User: The target is 5-formyltetrahydrofolate cyclo-ligase from Bacteroidales.

Target sequence: MIPFTKQAIRQLTKLKVLALSSFERIEKEITIFAQLEQLQEFKEAKHILCYWALPDEVNTSMLIRTWEKEKKIYLPVVKNTELVIKPYSSSKELQQGVFAIQEPRTDSEVSLSDIDLIIVPGVAFDELGHRLGRGKGYYDRLLQHTTTTKIALAYSEQIYESIPTELHDIKMDIVVSA

Starting binder: KSLKDYFTEEILKEVENFPDFGLKDLLEILKKIIKKIKDPKIAKRKIKILLDIYVDLKAEKIKKKKQ

Computed backbone of the complex, before any changes:
């Protein structure tokens, strides 16, 4: 297999995801979330670090709204060059943050050690659990020292046989796709 | 419960006029939720969220036309 560059994969995958219709995305999301919700790792988790999706990511709003009353949901917030973790209570308490990412308004931060499960966004993934991000390294730095379970959600358009990796790139424990 | 328990006739008529995500598409997704989600409480919650998403998409389309 001739490998694509990281930038080529980012551009190709973005085009593929943005070409999906609202119907296709919602249908895929229902399947993805149903699979995630059957996993013991999800059932047992009480404190979940999720993400609020960008337009070219699996849209997690239904997942978050489905579980927000029974699980403690947290979202990442860009602070300087790092991600901090803030509690989420409802979408009405979100504001637009760095890179137009929605973030909780609260000043409260929590340690990653308080998190039972991490739902991780990405541009692309491969069949071995490797993850390609947007190139800023935020999740790689956040997650480099944790053993907390990491689950990626992906449309099938984001899955490749292999992607370029660097020695210290984080791996997902599970990739749920449809 | 049947799909009709979740809609009024007026909502169903408005759904038919949105070409990207129409009533047929909505009904297919509702069927998928009911089939795949065994816990009725969770299925009902997802159905309500789906309807909210659909209403928001309609509202955004109306706002864009006014601009």
């Amino acid at each position: 297999m001739i490998p694509f560059t990281k930038q080529a994969i980012r551009q190709l995958t973005k085009l593929k995801v943005l070409a999906l219709s609202s119907f296709e995305r919602i249908e895929k999301e229902i399947t993805i979330f149903a699979q995630l919700e059957q996993l013991q790792e999800f059932k047992e988790a009480k404190h979940i670090l999720c993400y609020w999706a960008l337009p070219d990511e699996v849209n997690t709003s239904m997942l978050i709204r489905t579980w927000e009353k029974e699980k403690k949901i947290y979202l990442p917030v860009v602070k300087n060059t790092e991600l901090v973790i803030k509690p989420y209570s409802s979408s009405k308490e979100l504001q637009q943050g760095v890179f137009a990412i929605q973030e909780p308004r609260t000043d409260s931060e929590v340690s990653l050690s308080d998190i039972d499960l991490i739902i991780v966004p990405g541009v692309a993934f491969d069949e071995l659990g490797h993850r390609l991000g947007r190139g800023k390294g935020y999740y790689d730095r956040l997650l480099q020292h944790t053993t907390t379970t990491k689950i990626a959600l992906a449309y099938s358009e984001q899955i490749y046989e292999s992607i370029p990796t660097e020695l210290h790139d984080i791996k997902m424990d599970i990739v749920v796709s449809a | 419960k049947s799909l009709k328990d979740y809609f009024t006739e007026e909502i169903l008529k408005e759904v038919e006029n949105f070409p990207d995500f129409g009533l047929k598409d909505l009904l297919e997704i509702l069927k998928k939720i009911i089939k795949k989600i065994k816990d009725p409480k969770i299925a009902k919650r997802k159905i309500k969220i789906l309807l909210d998403i659909y209403v928001d998409l309609k509202a955004e389309k109306i706002k864009k036309k006014k601009q």

Reply: All structures and binding effects here are predictions, made by evaluating computer-modelled interfaces rather than by measurement.

User: Is the K36F design better, worse or the same as the starting binder?

Reply: About the same, by prediction. In the binder's second helix, Lys36 lies against the target's Thr31 and Ala34, while phenylalanine touches only Ala34. The ring seems to add nothing useful, and the starting binder remains the template.

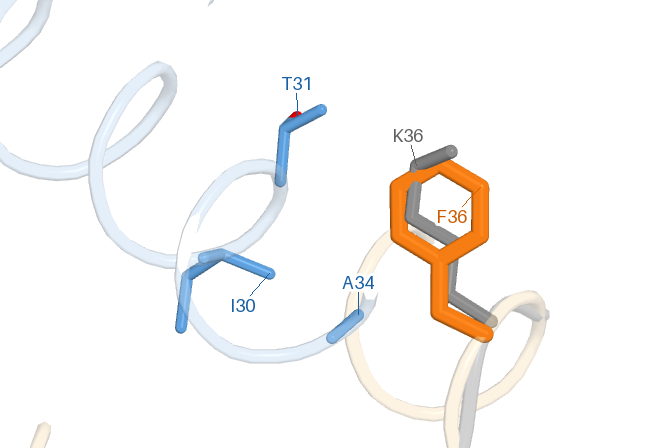
K36F beside the target's Ile30, Thr31 and Ala34, with the old side chain gray, the new one orange and target residues blue. Throughout, dashed lines are the polar contacts of just the one model drawn; the text goes by what most predictions agree on, which may be fewer bonds.

User: Does K32L reduce affinity for the target?

Reply: No, predicted affinity increases. Lys32, also in the second helix, rests on the target's Glu27 and Ile30 and forms a salt bridge with Glu27. Leucine touches both without the charge pairing, so nonpolar cover for Ile30 may be worth more than that bridge. The gain comes even though binder Phe21 leaves target Ile26 and binder Ile42 leaves target Thr66. This design becomes the template.

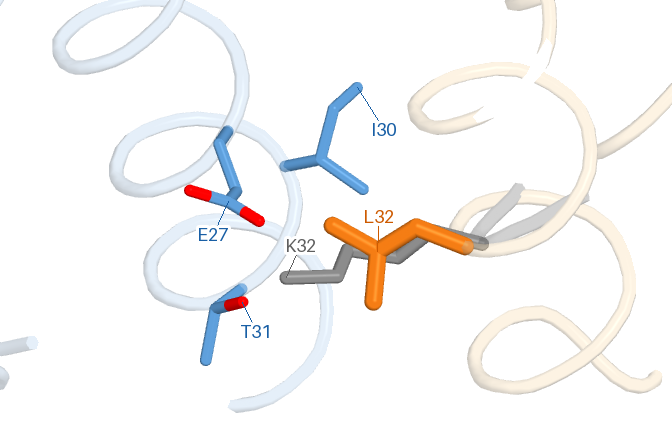
K32L with the target's Glu27, Ile30 and Thr31.

User: Is K46R tolerated without loss of affinity?

Reply: No, the model predicts a loss. Lys46, in the binder's third helix, pairs with the target's Glu37 and touches Met62 and Thr66. Arginine keeps all this, reaches Ile30 and hydrogen-bonds to Thr66. Elsewhere, binder Ile42 regains target Thr66, but binder Ile37 loses target Ala34. The bulkier group may disturb the neighboring fit, though the contacts give no clear cause. Lysine stays.

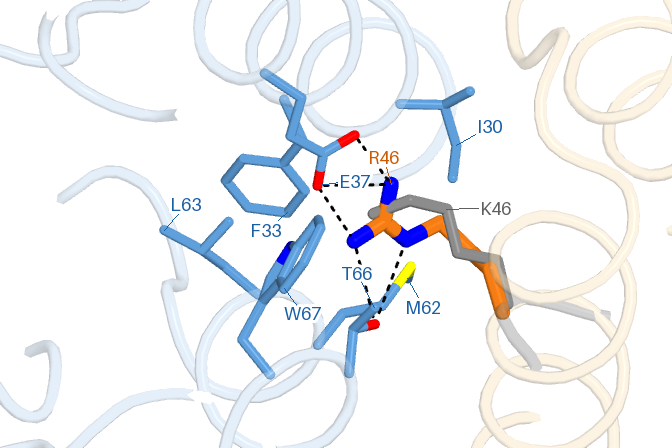
K46R among target residues including Ile30, Glu37, Met62 and Thr66.

User: How does D25N+I34V+K36L compare with the template?

Reply: It is predicted to bind better. In the second helix, Asn25 sits against the target's Phe23 as the aspartate does, and neither residue at binder position 34 has a steady target contact. Leu36 covers the target's Thr31 and Ala34, where the template's lysine reaches only Ala34, while binder Leu57 slips off target Ser22. Leucine plausibly suits those small side chains, but no swap can be credited alone. All three enter the template.

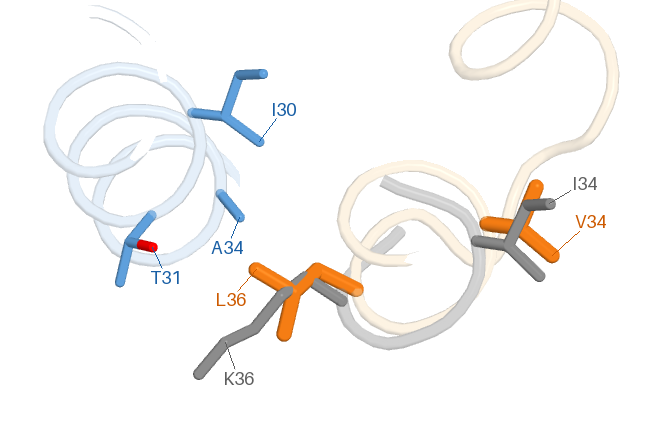
K36L and I34V, shown with the target's Ile30, Thr31 and Ala34.

User: Does I29S weaken binding?

Reply: No, modelled binding strengthens. Ile29, in the second helix, leans on the target's Phe23 and Ile26, whereas serine only grazes Ile26, Glu27 and Ile30. Meanwhile, Leu57 in the binder's third helix picks up the target's Ser22 and Phe23. Removing the branched side chain may let the binder settle differently around this patch. Ser29 is carried forward.

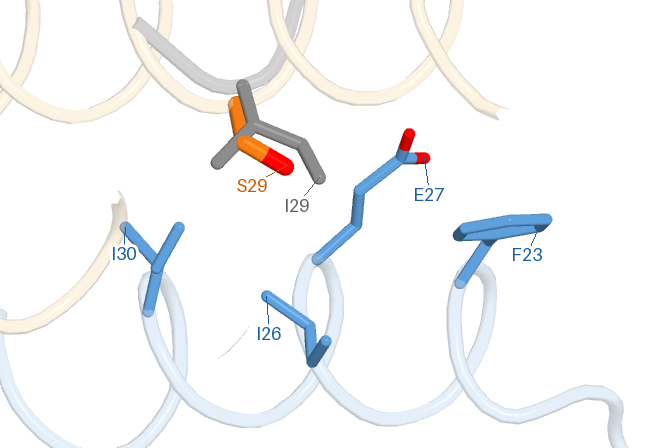
I29S facing the target's Phe23, Ile26, Glu27 and Ile30.

User: Can the template take S29D without losing affinity?

Reply: Yes, predicted affinity is about unchanged. Aspartate turns serine's light touches into a firmer contact with the target's Ile30, while binder Leu32 loses target Glu27. Either short polar side chain appears to fit, and the template keeps serine.

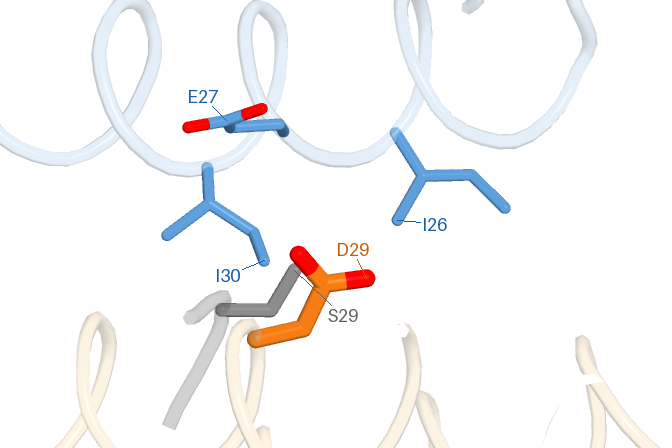
S29D near the target's Ile26, Glu27 and Ile30.

User: Is I42F better, worse or the same?

Reply: Much the same in the predictions. Ile42, in the third helix, rests against the target's Trp67. Phenylalanine keeps that nonpolar contact and extends to the target's Glu70, with no evident benefit from the extra reach. Isoleucine stays.

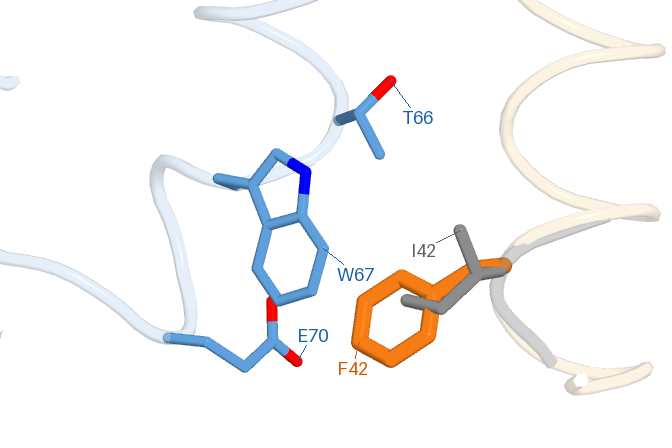
I42F beside the target's Thr66, Trp67 and Glu70.

User: Does K41D+K46R+I49A lower affinity?

Reply: Yes, computed affinity falls. All three swaps are in the third helix. Asp41 gives up lysine's salt bridge to the target's Glu70, and Ala49 keeps the target's Met62 and Arg65 but misses Thr66. Arg46 retains target Glu37 and adds Phe33, Met62 and a hydrogen bond to Thr66.

Binder Arg45 and Asp52 also lose their bridges to target Glu70 and Arg65, and binder Ile37 again leaves target Ala34. New contacts elsewhere, including a hydrogen bond from binder Ser29 to target Glu27, apparently don't compensate. K46R is unfavorable alone on an earlier template, so the other swaps' share is unclear. None is kept.

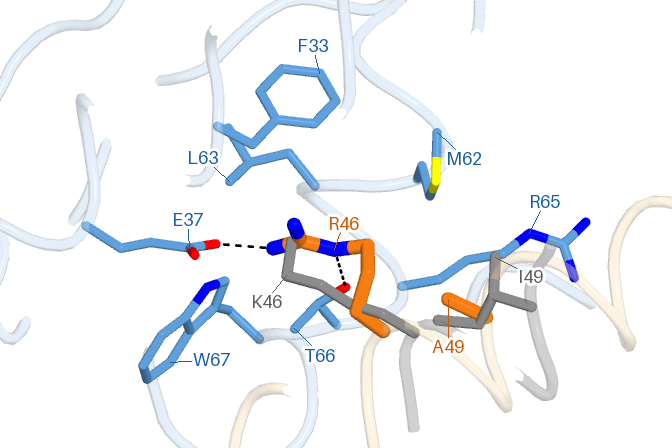
K46R and I49A among target residues including Glu37, Met62, Arg65 and Thr66.

User: Is I42V tolerated?

Reply: Yes, with predicted affinity roughly level. Valine still meets the target's Trp67, although binder Lys41 loses its bridge to target Glu70. Since valine, isoleucine and phenylalanine fare alike, this position seems flexible about nonpolar size. The template is unchanged.

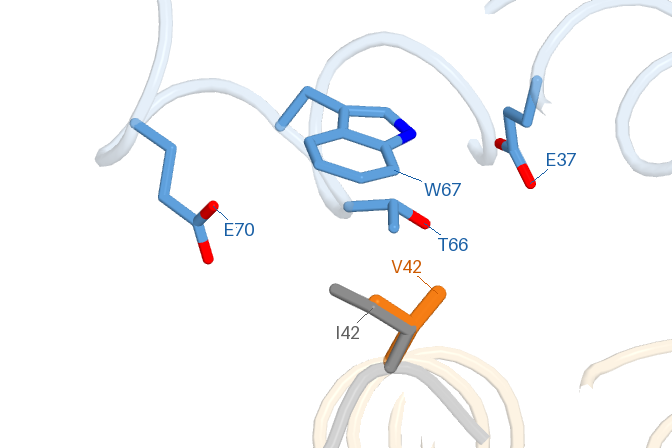
I42V with the target's Glu37, Thr66, Trp67 and Glu70.

User: Where does L36D+R45M+K46E stand against the template?

Reply: Far worse by prediction, and the model finds no reliable placement for the binder, so the new contacts are unknown. The swaps remove Leu36 from the target's Thr31 and Ala34, Arg45 from its salt bridge with target Glu70 and hydrogen bond to the Thr66 backbone, and Lys46 from its bridge with target Glu37. Glutamate at 46 would probably repel Glu37, but the swaps' effects can't be separated. The template stands.

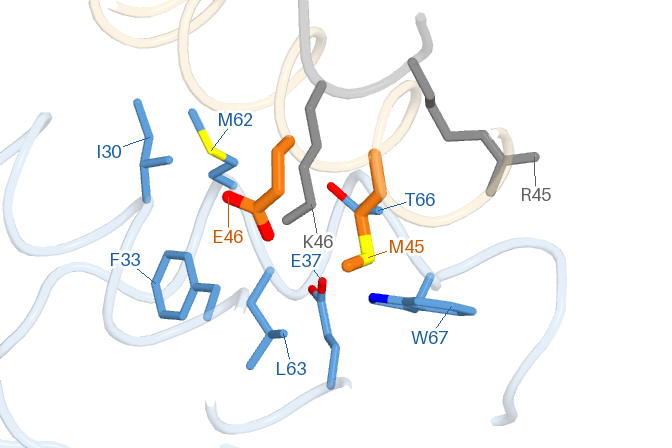
K46E and R45M laid onto the earlier design's pose, near target residues including Glu37, Thr66 and Trp67.

User: Does F18M+L27V+E28K cost any affinity?

Reply: No, modelled affinity holds about steady. Binder positions 18, in a loop, and 27, in the second helix, have no lasting target contact before or after. Binder Glu28 only brushes the target's Glu27, while Lys28 lies against it and forms a salt bridge. That pairing looks favorable, yet the set brings no net gain and isn't adopted.

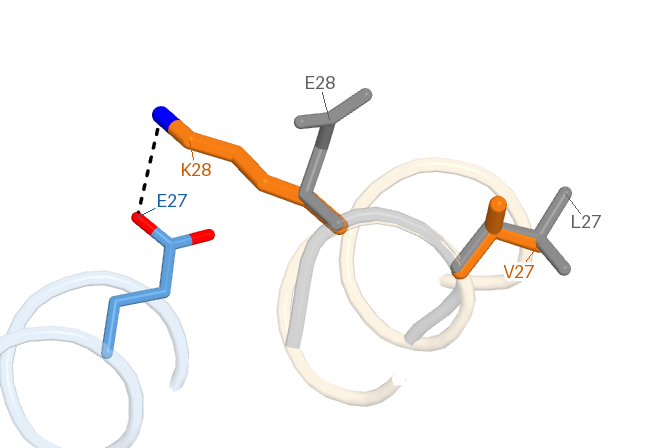
E28K and L27V, shown with the target's Glu27.

User: Is affinity preserved with K46I?

Reply: No, the predicted loss is large. Lysine's bridge to the target's Glu37 and its contact with Thr66 disappear. The binder adopts a different pose, in which Ile46 has no steady target contact. A shorter, uncharged side chain cannot pair with Glu37, which suggests that Lys46 helps fix the binder's position. It stays in the template.

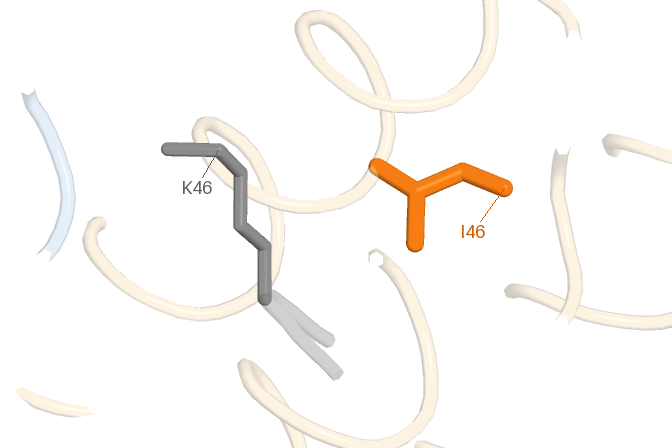
K46I with the old binder laid onto the new pose, where no target residue is close enough to draw.

User: Is D52Q better, worse or the same as the template?

Reply: The prediction is about the same. Asp52, in the third helix, forms a salt bridge with the target's Arg65, which neutral glutamine hardly reaches. That bridge seems to contribute little, though the template retains aspartate.

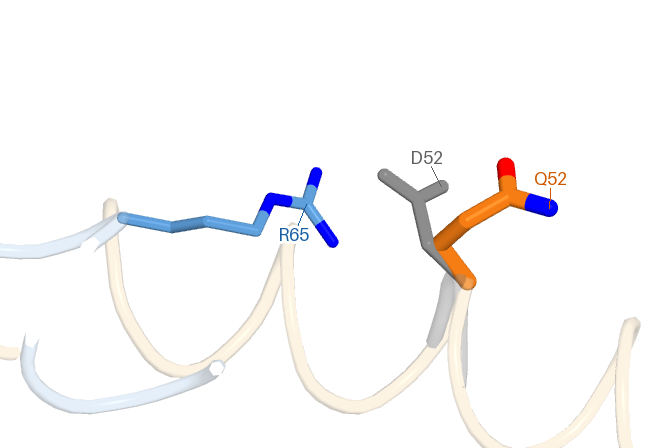
D52Q next to the target's Arg65.

User: Does K46R+I53A+Y54F reduce affinity?

Reply: Yes, predicted affinity drops sharply. In the third helix, Ile53 touches the target's Ile26, and Tyr54 touches Phe23 and Ile26. Neither Ala53 nor Phe54 holds a steady contact. Arg46 keeps target Glu37, adding Met62 and a hydrogen bond to Thr66.

Despite some new contacts elsewhere, binder Phe21, Ile37 and Asp52 lose target Phe23, Ala34 and Arg65, respectively. Thinner cover over the nonpolar Phe23 and Ile26 patch may compound the cost of K46R, but neither I53A nor Y54F is tested alone. The template stays as it is.

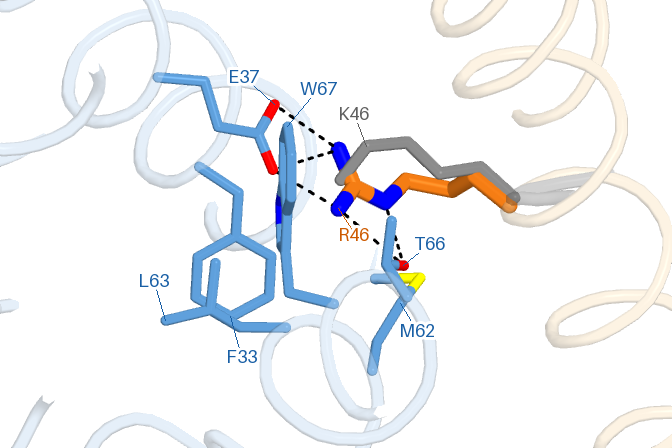
K46R among target residues including Phe33, Glu37, Met62 and Thr66.

User: Does the binder tolerate K41R?

Reply: Yes, computed affinity is essentially unchanged. Arginine preserves lysine's salt bridge to the target's Glu70, and binder Ile53 gains target Met62. Either positive side chain appears to serve here, and Lys41 remains.

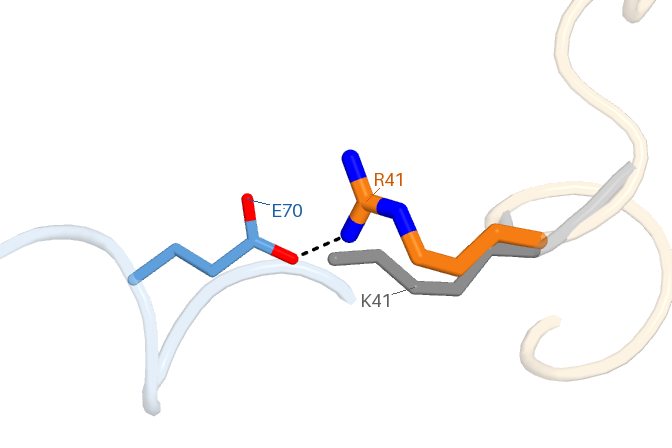
K41R beside the target's Glu70.

User: How does I49V compare with the template?

Reply: It is predicted to bind worse. Ile49 spans the target's Met62, Arg65 and Thr66, but valine, one carbon smaller, misses Thr66, as alanine does. Binder Phe21 and Leu57 also lose target Phe23, although binder Leu50 gains target Ile26. Isoleucine's reach probably helps seat the third helix, and it is retained.

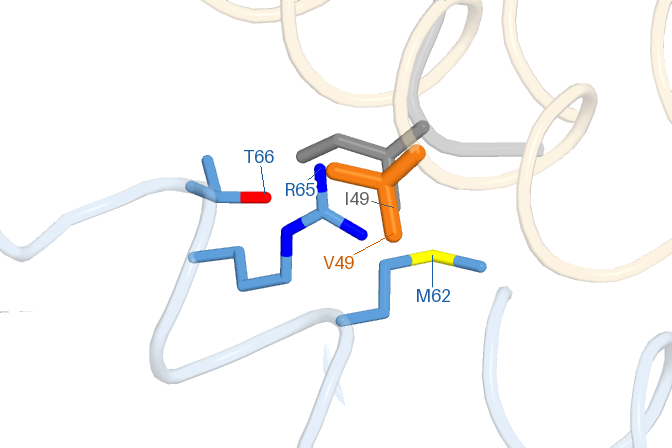
I49V against the target's Met62, Arg65 and Thr66.

User: Which design is best overall, and what does this target want from a binder?

Reply: The best carries D25N+I29S+K32L+I34V+K36L. It is predicted to bind far better than the starting binder, with a confidently modelled interface.

Final sequence: KSLKDYFTEEILKEVENFPDFGLKNLLESLKLIVKLIKDPKIAKRKIKILLDIYVDLKAEKIKKKKQ

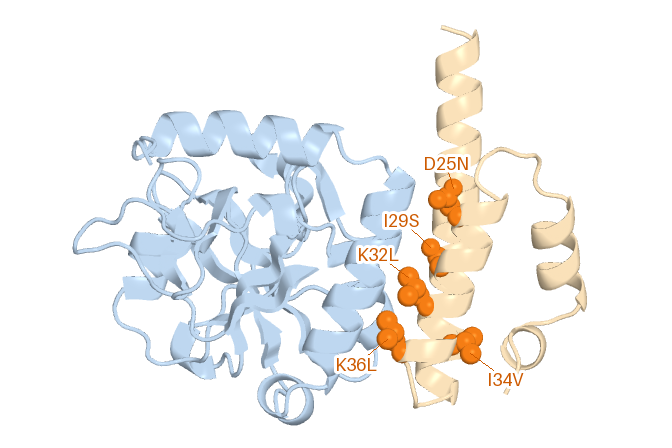
The whole final complex, with the target pale blue, the binder pale orange and the side chains that differ from the start as orange spheres.

The predictions favor a binder whose third helix presents Lys46 to the target's Glu37 and Ile49 to its Met62, Arg65 and Thr66. They also appear to favor keeping binder Arg45 by target Thr66 and Glu70, and binder Ile53 and Tyr54 over the target's Phe23 and Ile26 patch, though those residues change only in combined swaps.

On the second helix, they favor leucine at 32, beside the target's Glu27, and a short polar residue at 29. Leu36 against the target's Thr31 and Ala34 belongs to a favorable set that also includes Asn25 and Val34. There is latitude at binder position 41 for lysine or arginine, at 42 for nonpolar residues of various sizes, and at 52 for aspartate or glutamine.

The predictions argue against replacing Lys46, even with arginine, shrinking Ile49, or stripping contacts from the target's Phe23 and Ile26 patch at binder positions 53 and 54.